User: The target is a DNA-binding protein from Mycobacterium.

Target sequence: MVAVLREVTAAPFANVRVDPAVTMSLLQRAAKDQATLVISYLDAAGVATQRVVAPITLRGGQLVAFDSSSGRLRDFAIHRITSVVSAHDR

Starting nanobody, numbered sequentially: QVQLQESGGGLVQAGGSLRLSCAASGRTSSILAMGWFRQAPGKEREFVAAVTVRGGRTYYADSVKGRFTISRDNAKNTVFLQMNSLKPEDTAVYYCAGYVLEPTGGRFSLTEYWGKGTQVTVSS

All structures and outcomes here are computed, so real binding may differ.

The first trial makes binder substitutions S29D, F108W and T111S. Only F108, in CDR3, has a steady contact, with target R59. Does predicted binding increase, decrease or stay unchanged?

Reply: It increases, making this the incumbent. W108 still lies against target R59, and the other two make no steady contact. The larger ring may cover the arginine better, but no substitution can be credited alone.

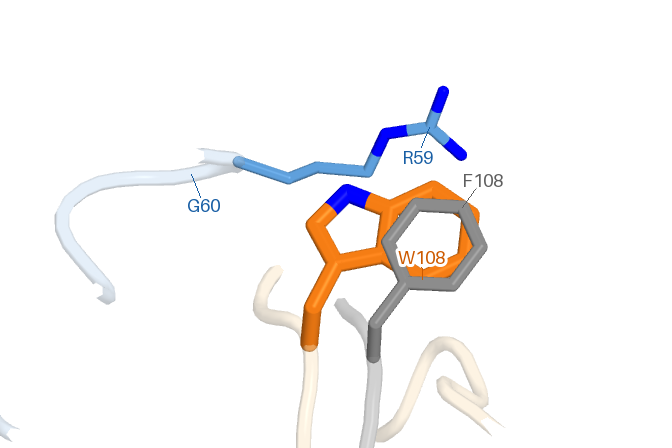
F108W beside target R59 and G60, with the old side chain gray, the new one orange and target residues blue. The close-ups each come from a single predicted structure, whose polar contacts are dashed; the text goes by what most predictions agree on, which may be fewer bonds.

User: Next come L32E, T52K, R57E and E112W. Binder L32 grazes target T57 and V64, T52 touches target I56, R57 hydrogen-bonds to target Q34's backbone, and E112 forms a salt bridge with target R72. Is predicted binding preserved, improved or reduced?

Reply: Greatly reduced, with no reliable pose. Losing the salt bridge and placing charges beside hydrophobic residues could both contribute.

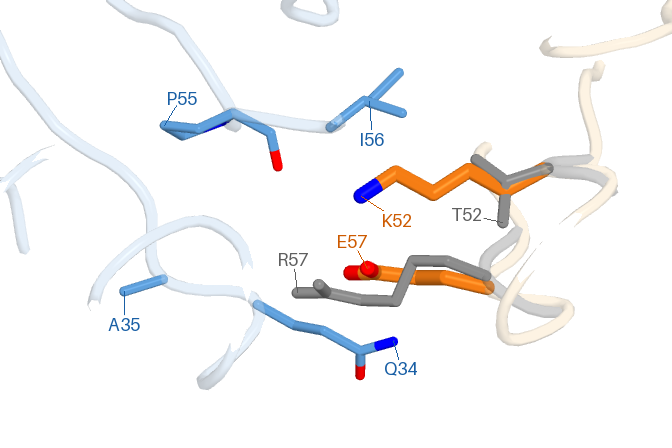
R57E and T52K, overlaid on the earlier pose near target Q34 and I56.

User: Is L32V alone, at that light CDR1 contact, a predicted downgrade from the incumbent?

Reply: Yes, a large one, leaving the binder without a dependable placement. So small a contact hardly explains this; β-branched valine may distort the loop.

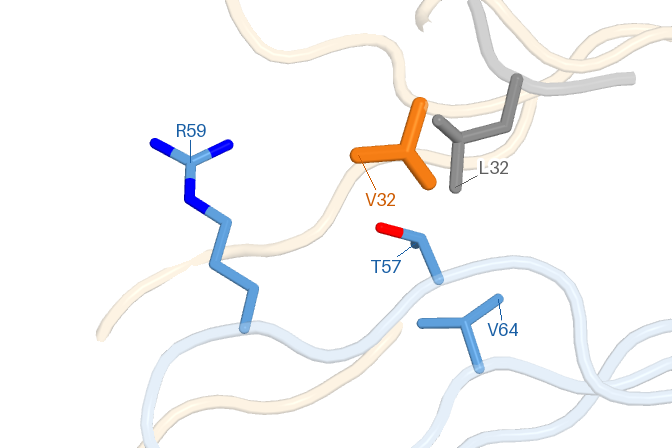
L32V near target T57, R59 and V64.

User: CDR3's L110 nestles against target V64, L73, R74 and D75. How would you classify the predicted effect of L110M on binding?

Reply: Sharply decreased, and no convincing complex forms. Methionine is also hydrophobic, so this spot probably needs leucine's particular shape.

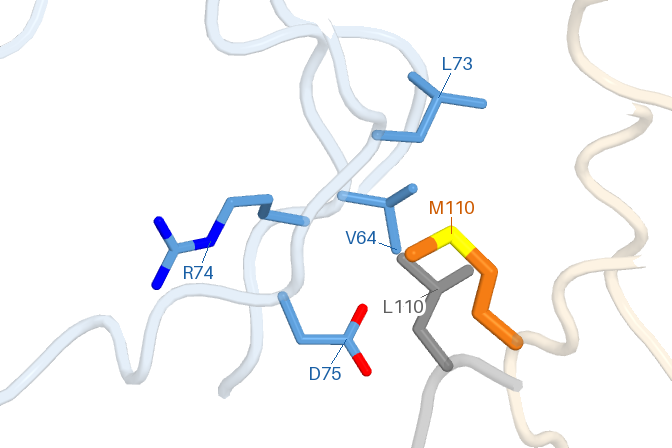
L110M among target V64, L73, R74 and D75.

User: L101, also in CDR3, touches target R59 and V64. Does L101F preserve, improve or reduce modelled binding?

Reply: It improves it and becomes the incumbent. F101 keeps both contacts and adds target T57 and Q62, suggesting that a broad ring suits these strands. Binder L32 gains target I56 and W108 gains target G60, while binder Y59 loses target A54.

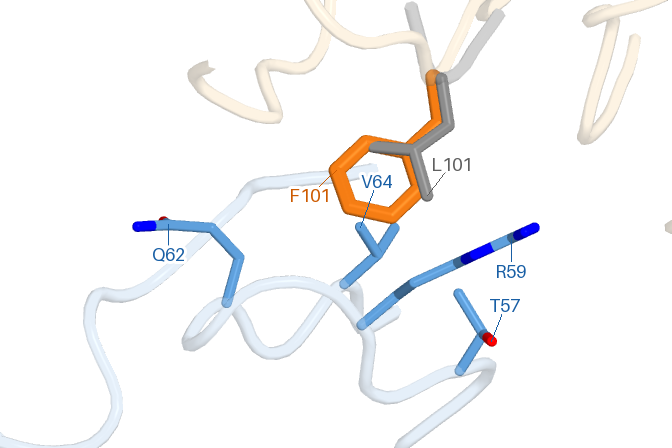
L101F with target T57, R59, Q62 and V64.

User: Consider L32Y, T52S, R57W and F101M. Besides F101's contacts, binder L32, T52 and R57 all touch target I56, and R57 hydrogen-bonds to the backbone of target A31, P55 and I56. Should we expect a downgrade?

Reply: Yes, a severe one, with no trustworthy pose. Tryptophan probably cannot reproduce arginine's hydrogen bonds, though any of the four could be responsible.

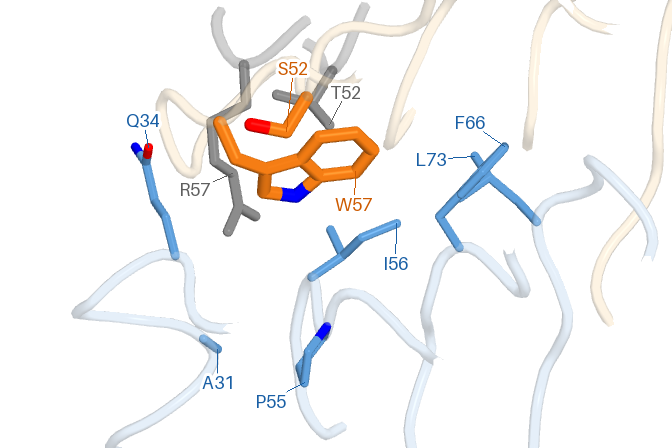
R57W and T52S near target Q34, P55 and I56.

User: How does predicted binding change with T52I, F101L and E102G? Binder T52 touches target I56, F101 spans target T57 to V64, and E102 has no steady partner.

Reply: It is essentially unchanged, and the incumbent stays. I52 keeps target I56, L101 retains only target V64, and G102 remains unengaged. Better hydrophobic packing at 52 might offset the lost ring.

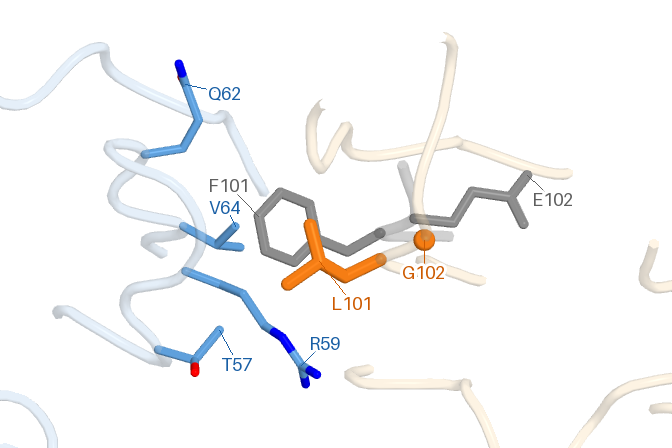
F101L and E102G near target T57, R59, Q62 and V64.

User: Now R57A, Y59D, Y99G and L110V. Binder R57 bonds to the target backbone, Y59 touches target F66, Y99 touches target L73, and L110 has added a backbone hydrogen bond to target D75. Is expected binding preserved, improved or reduced?

Reply: Heavily reduced, and the pose becomes uncertain. Four contacting side chains shrink together, probably removing too much packing.

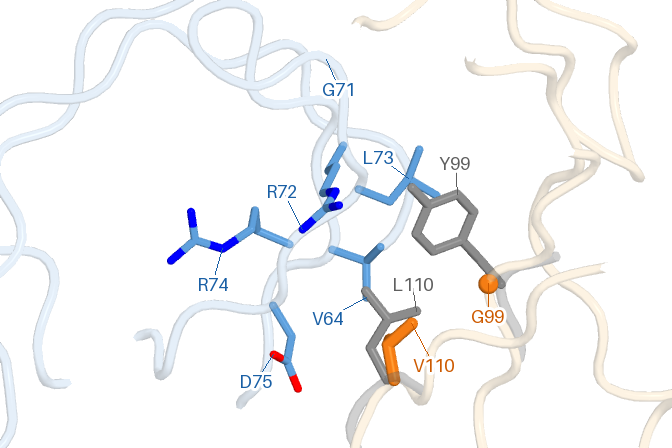
L110V and Y99G, overlaid on the earlier pose near target V64, L73 and D75.

User: Do L32P, A33T, T52K and F101V amount to a predicted downgrade? Binder L32 and F101 share target T57 and V64, A33 meets target L73, and T52 meets target I56.

Reply: Yes, a steep one, without a credible pose. Proline may bend CDR1, and lysine seems ill suited to an isoleucine neighbour, but the causes cannot be separated.

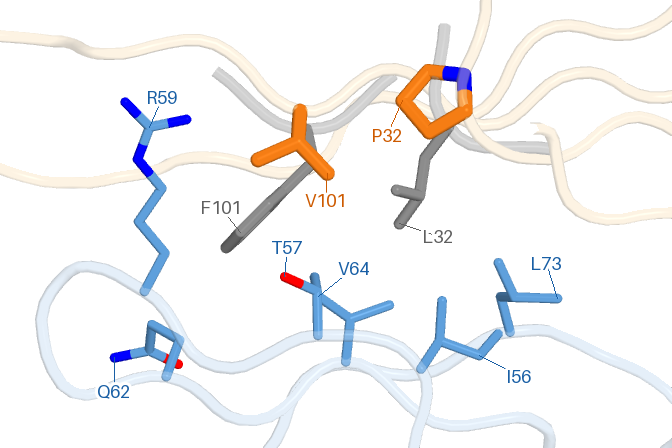
F101V and L32P, overlaid on the earlier pose near target I56, T57 and V64.

User: Binder E102 has no lasting target contact. Classify the predicted effect of E102N.

Reply: Binding decreases. N102 finds no partner either, but the pose shifts and binder L32 loses target I56, so the effect is probably indirect.

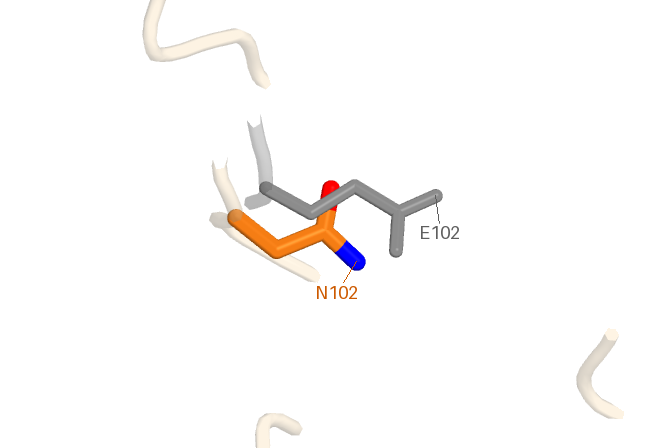
E102N, with no target residue close enough to draw.

User: CDR1's I31 also lacks a steady contact. Is modelled binding preserved, improved or reduced after I31L?

Reply: Reduced. L31 is equally unengaged, so the contacts offer no explanation.

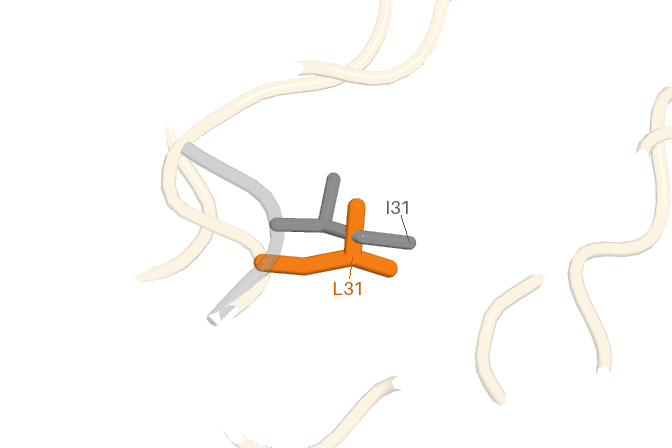
I31L, with no target residue in range.

User: Of binder V53, F101 and T104, only F101 consistently touches the target, at T57, R59, Q62 and V64. Is combining V53W, F101L and T104V a predicted downgrade?

Reply: Yes, a large one. L101 only brushes target R59 and V64, W53 and V104 make no steady contact, and binder L32 and T52 both lose target I56. Leucine at 101 was tolerated earlier, so I suspect the other substitutions, perhaps bulky W53 disturbing CDR2.

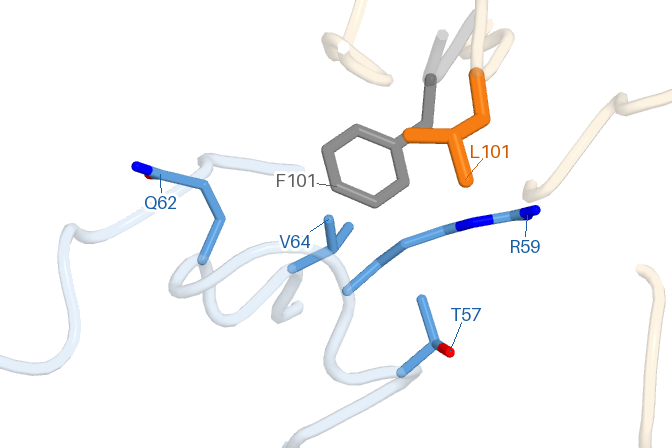
F101L beside target T57, R59, Q62 and V64.

User: CDR3's V100 has no steady hold on the target. What does V100F do to predicted binding?

Reply: It decreases greatly, although F100 has no steady contact either. The ring might crowd the binder's own loops, but the contacts leave this unexplained.

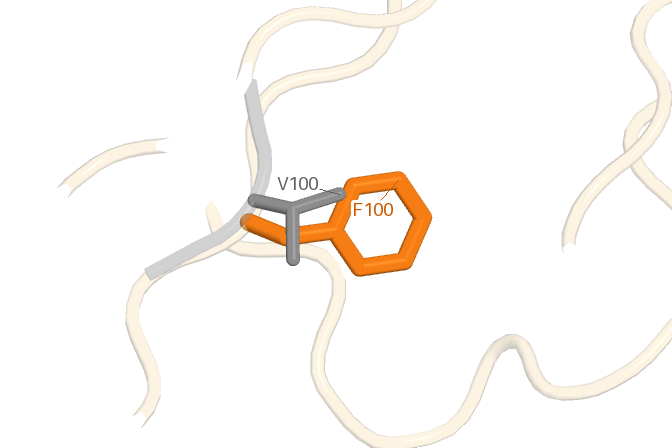
V100F, with no target residue near enough to show.

User: Binder E112 pairs with target R72. Does E112Q preserve, improve or reduce expected binding?

Reply: It reduces it drastically, leaving no reliable pose. Glutamine has similar size but no charge, which points to the salt bridge as an anchor.

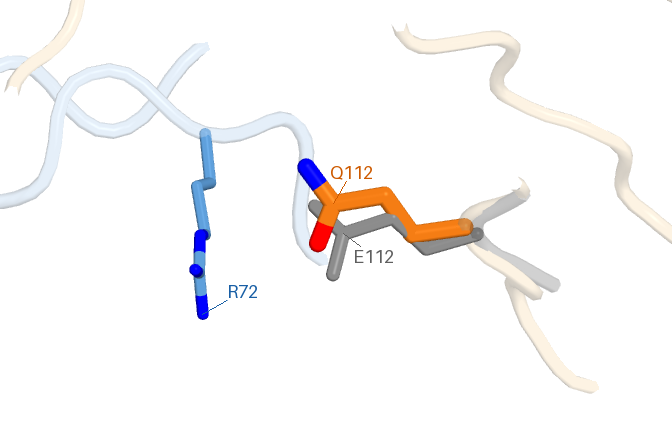
E112Q, overlaid on the earlier pose beside target R72.

User: Take T52I, F101L and W108F. Binder T52 contacts target I56, F101 covers its usual patch, and W108 meets target R59 and G60. Is this a predicted downgrade?

Reply: No, essentially a lateral move, so the incumbent stands. I52 keeps target I56, L101 only target V64, and F108 only target R59. Again, isoleucine may compensate for smaller side chains elsewhere.

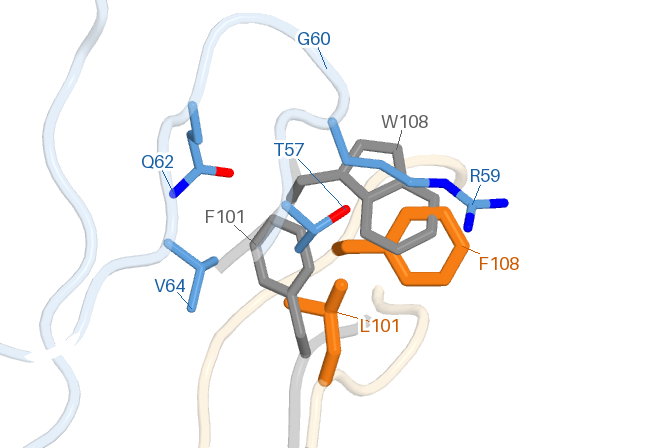
F101L and W108F near target R59, G60 and V64.

User: CDR3's S109 just brushes target D75. Classify the modelled effect of S109V on binding.

Reply: About unchanged, and it is not adopted. V109 has no steady contact, and binder L110 loses its hydrogen bond to target D75. Binder Y59 gains target A54 and Y99 gains target R72, possibly balancing that loss.

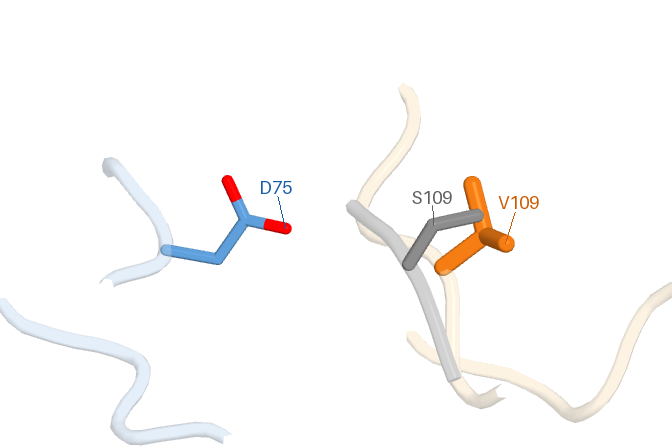
S109V near target D75.

User: Now T52I, E102N, P103L and S109V. Binder T52 touches target I56, S109 grazes target D75, and the others lack steady contacts. Is predicted binding preserved, improved or reduced?

Reply: Improved, giving a new incumbent. Of the four, only I52 steadily touches the target, still at I56. Binder L32, R57 and Y99 gain target L73, Q34's backbone and R72 respectively, while L32, F101 and W108 lose target T57, Q62 and G60. Hydrophobic pairing at 52 or a CDR3 freed of proline may help, but neither is isolated. E102N hurt alone, so context appears to matter.

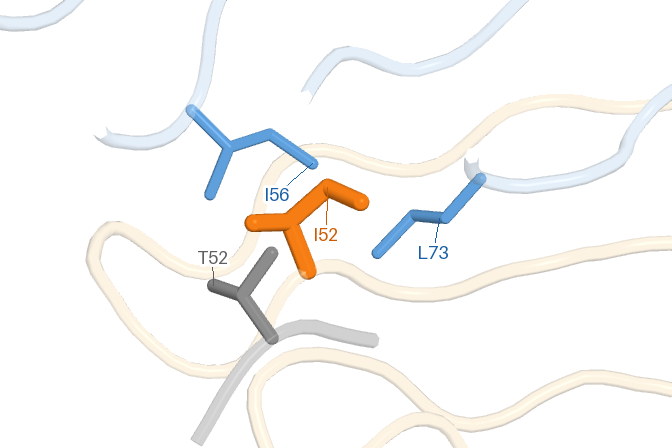
T52I beside target I56 and L73.

User: Binder L110 still sits against target V64, L73, R74 and D75. Is L110F a predicted downgrade?

Reply: Yes, a major one. The binder adopts a different pose, with F110 against target L26. The ring probably does not fit leucine's place.

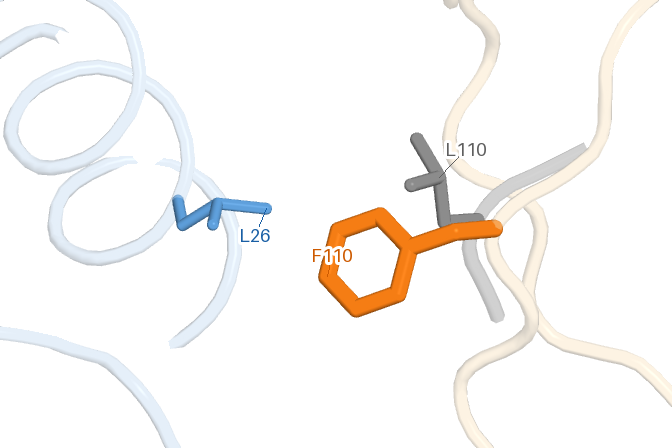
L110F by target L26, with the old binder overlaid on the new pose.

User: Which design is best overall, and what does this target want?

Reply: The last incumbent, carrying S29D, T52I, L101F, E102N, P103L, W108, S109V and T111S, with W108 coming from F108W. It is predicted to bind far better than the start, with a confident interface.

Final sequence: QVQLQESGGGLVQAGGSLRLSCAASGRTDSILAMGWFRQAPGKEREFVAAVIVRGGRTYYADSVKGRFTISRDNAKNTVFLQMNSLKPEDTAVYYCAGYVFNLTGGRWVLSEYWGKGTQVTVSS

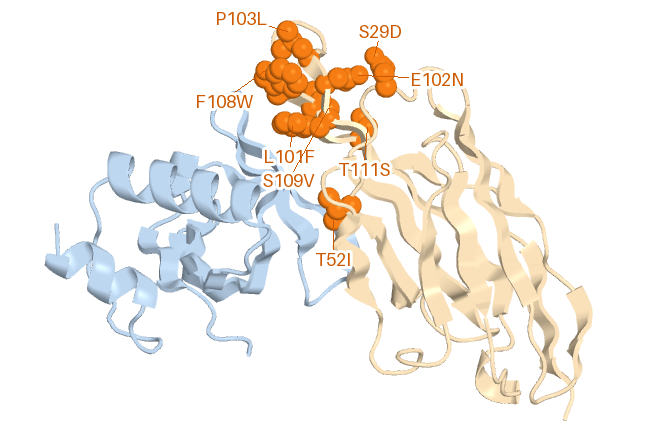
The final complex, with the target pale blue, the binder pale orange and side chains differing from the start as orange spheres.

The predictions favor hydrophobic packing across the target's strands, anchored by a salt bridge. Binder 110 needs leucine against target V64 and L73 through D75, and 112 needs a negative charge opposite target R72. Binder 32 also favors leucine, beside target V64 and L73. Phenylalanine at binder 101 covers target T57, R59 and V64 better than leucine does.

The evidence is less direct for isoleucine at binder 52 against target I56, an aromatic at 108 against target R59, and arginine at 57 reaching the target backbone. Binder A33, Y59 and Y99 and framework F37 and F47 complete the packing around target F66 and G71 through L73, though none was tested alone.

The predictions argue against methionine or phenylalanine at binder 110, valine at 32, neutralizing 112, and shrinking several contacting side chains together. They also discourage treating noncontacting positions as free, since I31L and V100F each weaken modelled binding.